Engineer: The target is a Mor transcription activator domain-containing protein from Streptomyces: MTACEREQREVEIIALYKGGLPVKRLLERFEISTTTLYPLLRRHQVPLRVVTRPESASRRAAAEYERLRSDGMFHYEIAEKFGITPNALYRAVRQRRATESR

The starting design is this minibinder: SSGLSRDELIELMYITGGDHIFMLAAKSKSLSEEAKRELMRLALKARSKEDIKRAMEFAKKHMPPEEYEEVKRKVIEKAKELMAQVRRESA

Co-folded model of the target and the binder:
């Protein structure tokens, strides 16, 4: 395996981890163990997921949105705070407002 | 591939435009603190073209004409940039 191929594989592992793929699925897909995964994440300074899924982060962000906006936080800053994209934040806020109805 | 419809992207554009107006208001040297707070409040709540118009009408009323025209130019320039992004994402 070339250095380029190794680097591309590592980038894919990191991207899927950040995207919320369960660790069990990562280990199965790439045929690795936790003793390979976590040092890889540490070397690339990837923050470890505590227990928060991307969906849960979006719901928490939407729940805090109005308060954070009234405190003067910009849309993109709120998205960054919760580790989601501005588009995902918009969708989560819209979904929350729809369920709250008039 | 954002997963947002064109209408949703446009609304997000207006929210982002409001954030930009908020920043311009906070940097104003001519607005009183009371006017600054009100313009910033209008800007943070903006999510439609009407909301942007309302904020700009307030700015026009409370800023010297020279500062207002500079702010207006910056707002228009940003709006063009954001609309171009909407077109790329909705194509």
């Amino acid at each position: 395996m070339t250095a380029c191929e190794r680097e591309q594989r590592e980038v894919e592992i990191i991207a899927l981890y950040k995207g919320g793929l369960p660790v069990k699925r990562l280990l199965e897909r790439f045929e690795i163990s936790t003793t390979t995964l976590y040092p890889l994440l540490r070397r690339h300074q990837v923050p470890l997921r505590v227990v928060t899924r991307p969906e849960s982060a979006s719901r928490r962000a939407a729940a805090e949105y109005e308060r954070l906006r009234s405190d003067g936080m910009f849309h993109y800053e709120i998205a960054e705070k919760f580790g989601i994209t501005p588009n995902a934040l918009y969708r989560a806020v819209r979904q929350r407002r729809a369920t709250e109805s008039r | 591939s954002s997963g947002l419809s064109r209408d949703e992207l446009i609304e997000l554009m207006y929210i982002t435009g409001g954030d930009h107006i908020f920043m311009l208001a906070a940097k104003s040297k001519s607005l009183s603190e009371e006017a600054k707070r009100e313009l910033m409040r209008l800007a943070l709540k903006a999510r439609s073209k009407e909301d942007i118009k309302r904020a700009m009408e307030f700015a026009k009323k409370h800023m010297p004409p020279e500062e207002y025209e500079e702010v207006k130019r910056k707002v228009i320039e940003k709006a063009k940039e954001l609309m171009a992004q909407v077109r790329r994402e909705s194509a």

How does it sit?

Analyst: Its first helix lies along the target: E8, E11, L12 and I15 meet target Y90, while D19, F22 and M23 gather around target F74. Loop residues G3 and L4 touch target R91, and L44, on the second helix, meets target R69. Every structure and effect on binding here is a computational prediction, not a measurement.

Engineer: Is the substitution L4->Y harmful or helpful to the complex?

Analyst: Harmful, by prediction. Leucine rests against target N87, Y90 and R91, whereas the tyrosine candidate has no reliable placement. The ring may fit that spot poorly.

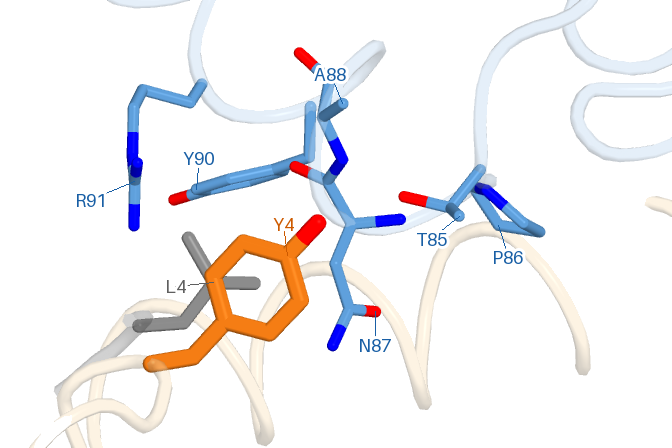
L4->Y overlaid on the earlier pose near target N87, Y90 and R91, with the old side chain gray, the new one orange and target residues blue. In every panel, a dashed line is a polar contact in that particular model; the text follows the consensus of the predictions, so the two can differ.

Engineer: Rate L4->V: helps, hurts, or neutral?

Analyst: It is predicted to hurt, again leaving the pose uncertain. Valine is hydrophobic but shorter, and may not reach the surface leucine covers.

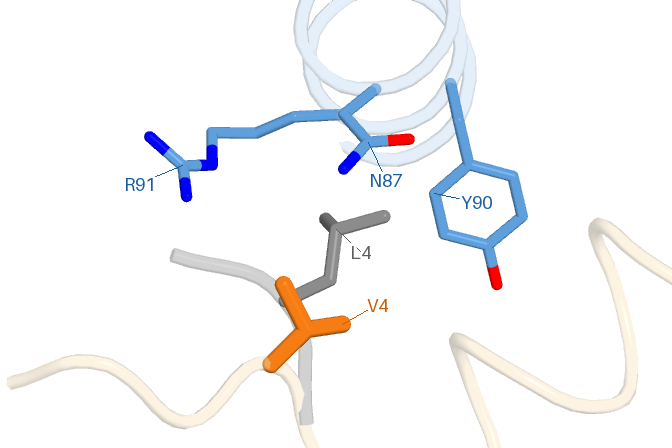
L4->V overlaid on the earlier pose beside target N87, Y90 and R91.

Engineer: Does D19->Y weaken the interaction?

Analyst: Yes, in the model. Aspartate forms a salt bridge with target R69, touches F74 and hydrogen-bonds to the H75 backbone. Tyrosine yields no dependable pose, plausibly because a bulky neutral ring cannot replace that carboxylate.

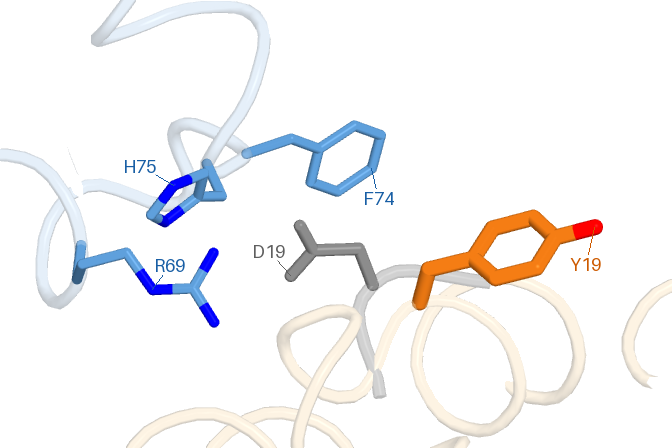
D19->Y overlaid on the earlier pose near target R69, F74 and H75.

Engineer: Say what L4->F does to the interaction.

Analyst: It is expected to loosen it, with no settled binding position. Like tyrosine and valine, phenylalanine falls short of leucine, suggesting that shape matters beside target Y90 as well as hydrophobicity.

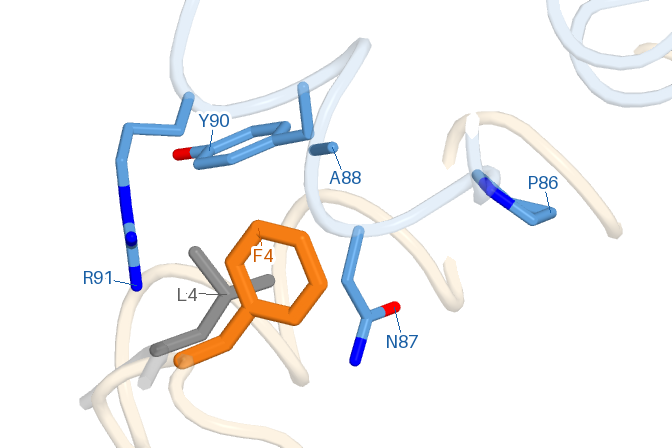
L4->F overlaid on the earlier pose beside target N87, Y90 and R91.

Engineer: Is the effect of L44->M on affinity positive, negative, or null?

Analyst: Positive, as predicted, so this becomes the baseline, the design that further candidates build on and are compared with. Methionine keeps leucine's packing and backbone hydrogen bond with target R69, and also touches target G72 and F74. Its flexible chain may settle more comfortably against that loop.

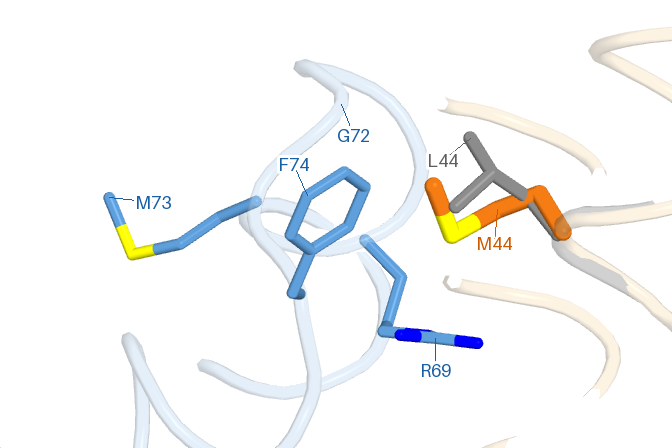
L44->M beside target R69, G72 and F74.

Engineer: Is D19->E harmful or helpful?

Analyst: Very harmful on this baseline, the prediction says, and the pose becomes uncertain. The charge facing target R69 is unchanged, so the extra length may be awkward in these surroundings.

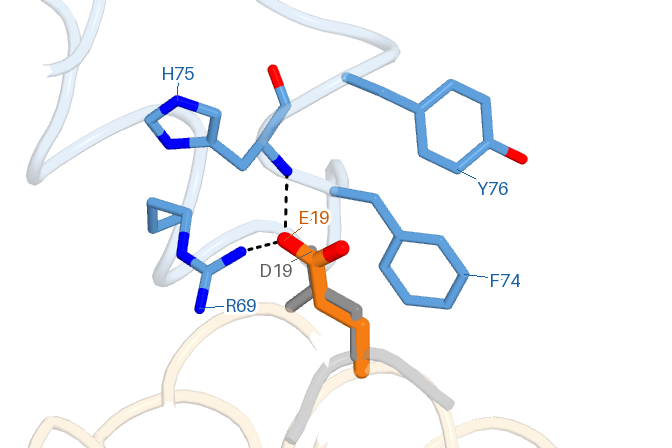
D19->E near target R69, F74 and H75.

Engineer: How would you rate E8->K?

Analyst: It hurts badly in the model, leaving no trustworthy pose. Glutamate lies against target Y90 and R94, forming a salt bridge with the arginine. Lysine probably turns that attraction into repulsion.

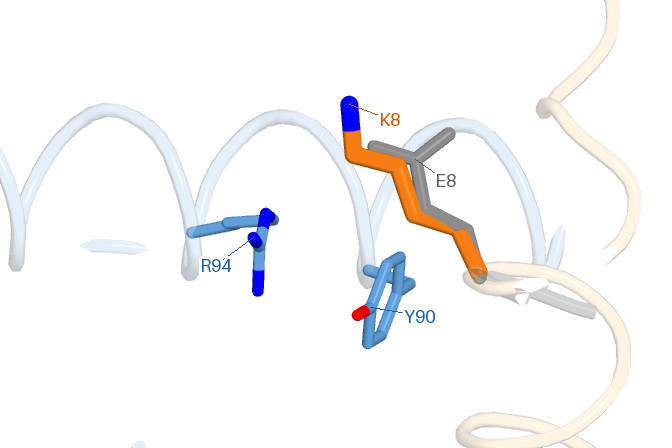
E8->K beside target Y90 and R94.

Engineer: Does I15->F weaken the interaction?

Analyst: Yes, predicted binding drops sharply. Isoleucine nestles against target H75 and Y90, while the phenylalanine candidate cannot be placed with confidence. A further ring may crowd them.

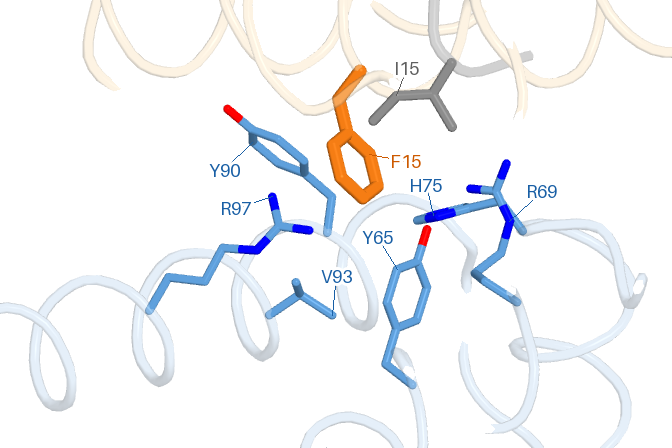
I15->F near target H75 and Y90.

Engineer: What does M44->E do to the interaction?

Analyst: It loosens it greatly, by prediction, with no reliable pose. An acid near target R69 sounds attractive, but methionine also covers target G72 and F74, where burying a charge is likely costly.

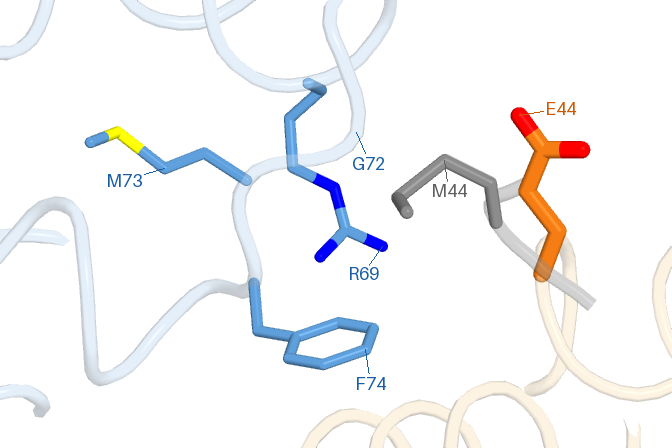
M44->E beside target R69, G72 and F74.

Engineer: Is the effect of E8->Q positive, negative, or null?

Analyst: About null in the computed ranking, so the baseline stays. Glutamine still lies against target Y90 and R94 but loses the salt bridge. Binder E11 now pairs with R94, which may compensate.

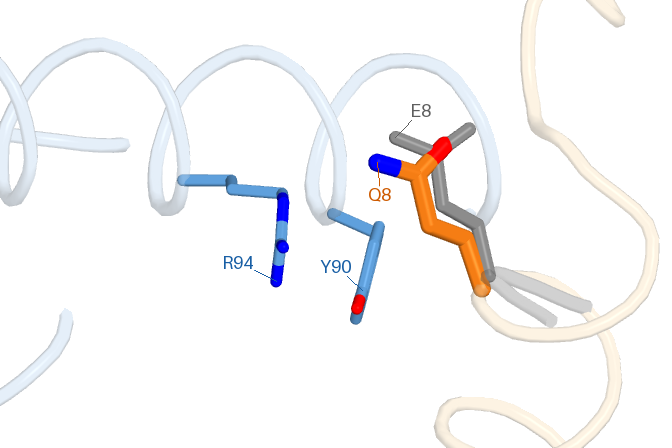
E8->Q beside target Y90 and R94.

Engineer: Is F22->Y harmful or helpful?

Analyst: It is predicted to be helpful, and joins M44 in the baseline. Both rings lean on target F74. Tyrosine adds a hydroxyl, but no new hydrogen bond appears, so the contacts leave the gain unexplained.

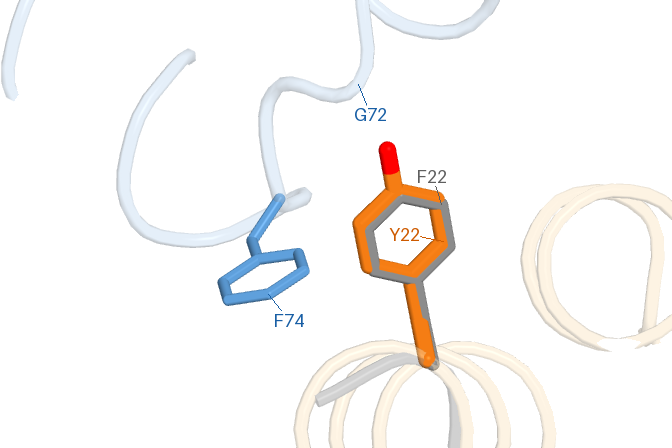
F22->Y near target G72 and F74.

Engineer: With Y22 in place, rate D19->E.

Analyst: It helps in this prediction and is carried forward. Glutamate keeps aspartate's contacts with target R69, F74 and H75, and adds packing against R69. Elsewhere, binder R47 now rests on target R97, while binder L12 leaves target N87 and Y90, and binder I15 leaves target H75. The only sequence difference from the earlier E19 candidate is Y22, which suggests that this neighbor on the helix lets the longer acid fit.

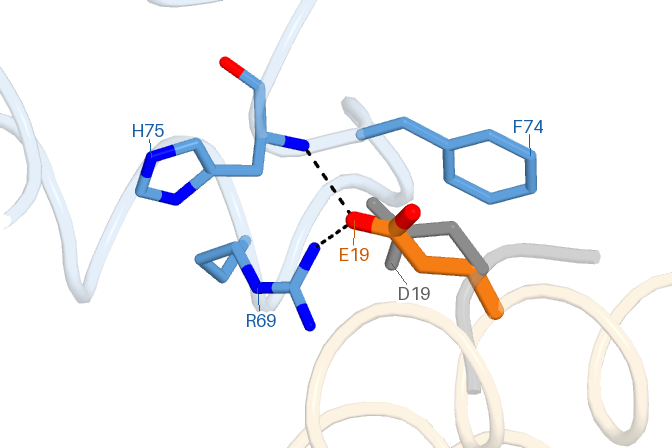
D19->E beside target R69, F74 and H75.

Engineer: Does E8->M weaken the interaction?

Analyst: Yes, as modelled. In this baseline, glutamate touches target Y90 and forms salt bridges with R91 and R94; methionine only lies against Y90 and R94. Binder E11 gains a salt bridge with target R97, but binder R47 loses its packing there and nears the positive target R69. Since glutamine was tolerated, position 8 seems to prefer a polar side chain without positive charge.

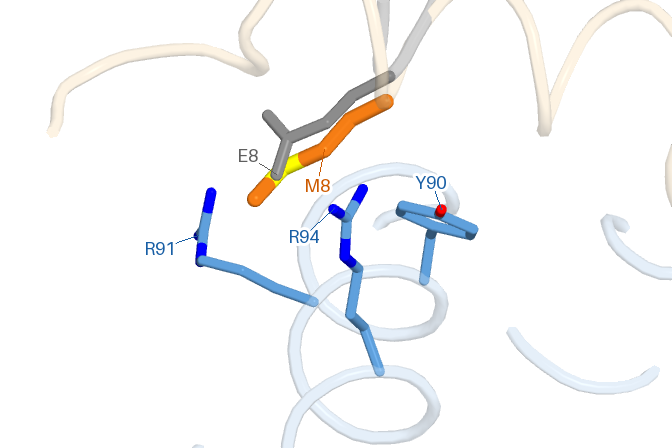
E8->M beside target Y90, R91 and R94.

Engineer: Say what M44->L does in this baseline.

Analyst: It loosens the predicted interaction. Leucine now makes the same contacts as methionine with target R69, G72 and F74, and binder L12 regains target Y90. Contacts alone therefore don't explain methionine's advantage, which may lie in finer details of fit.

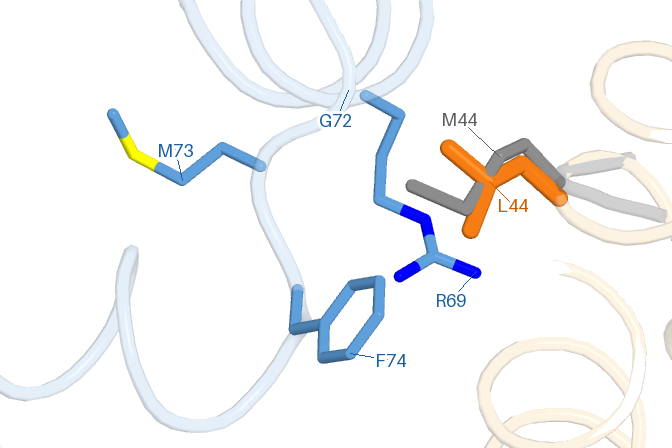
M44->L beside target R69, G72 and F74.

Engineer: What is the effect of K53->E on affinity?

Analyst: Strongly negative, by prediction, with the pose in doubt. The lysine sits on the binder's third helix and has no consistent contact with the target, so the interface offers no explanation. Reversing its charge might disturb the binder's own structure.

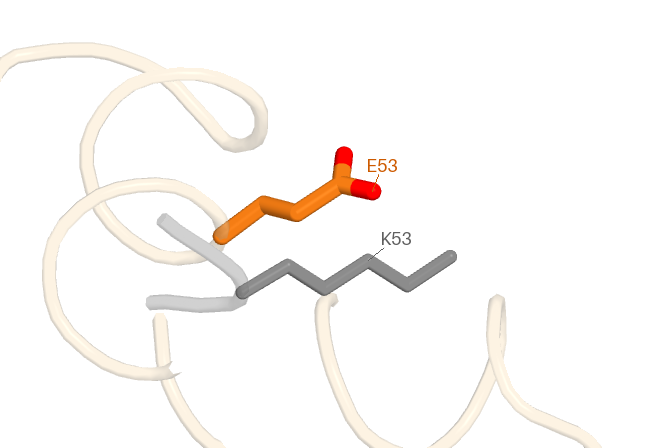
K53->E overlaid on the earlier pose, with no target residue close enough to draw.

Engineer: Is R47->E harmful or helpful?

Analyst: Very harmful in the model. This loop arginine rests against target R97 despite their like charges, and glutamate replaces that contact with a salt bridge. Binder E11 also pairs with target R94 and binder I15 regains target H75, while binder Y22 loses a contact it has in the baseline with target G72. Lost packing may outweigh the better charge match, but the contacts hardly account for so large a drop.

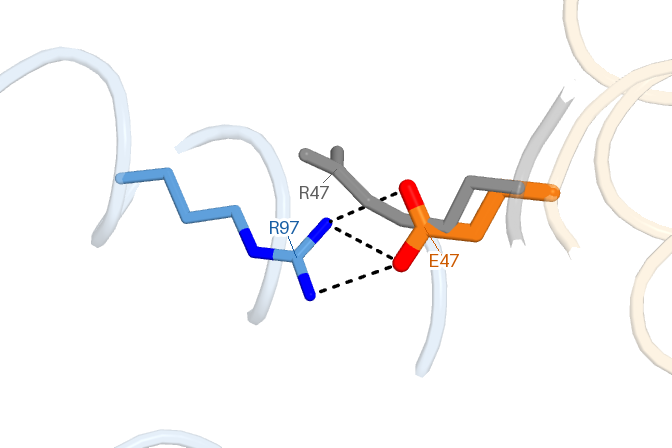
R47->E beside target R97.

Engineer: Rate G3->A: helps, hurts, or neutral?

Analyst: Roughly neutral as predicted, so glycine stays. Either residue hydrogen-bonds to target R91 through its own backbone, which is probably why an added methyl matters little.

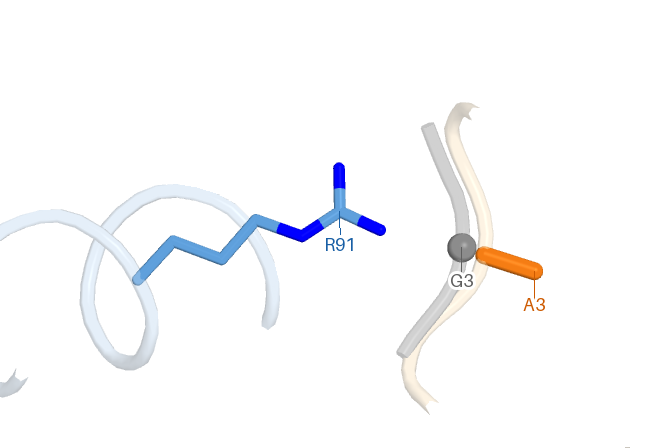
G3->A near target R91, with the old binder overlaid on the new pose.

Engineer: Which design comes out best overall?

Analyst: The one carrying L44->M, F22->Y and D19->E, which is predicted to bind far better than the start, with a confidently modelled interface: SSGLSRDELIELMYITGGEHIYMLAAKSKSLSEEAKRELMRLAMKARSKEDIKRAMEFAKKHMPPEEYEEVKRKVIEKAKELMAQVRRESA

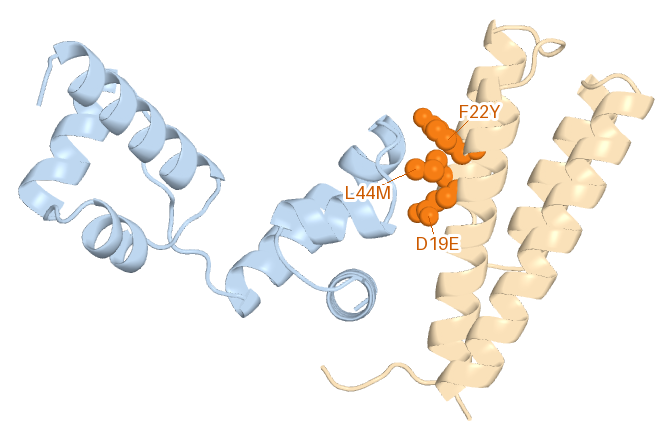
The whole final complex, with the target pale blue, the binder pale orange and side chains that differ from the start as orange spheres.

Engineer: What does this target want from a binder?

Analyst: The predictions favor hydrophobic packing around target F74 and Y90, with acids placed to meet nearby arginines. Around target R69 and F74, they favor binder M44, the aromatic Y22 and an acid at 19, with M23 also touching the target ring. Glutamate at 19 is preferred alongside Y22, but aspartate alongside F22.

Around target Y90, they favor leucine at binder position 4 and isoleucine over phenylalanine at 15. Position 8 suits glutamate, facing target R91 and R94, and tolerates glutamine. Binder E11 hydrogen-bonds to target Y90 and binder L12 touches target H75, though neither is varied here. Position 3 works through its backbone and accepts glycine or alanine.

In the binder, the predictions argue against rings at 4, 15 and 19, valine at 4, and lysine or methionine at 8. They also strongly disfavor glutamate at 44, 47 and 53, so even against this arginine-rich surface, an acid needs the right position and the right neighbors.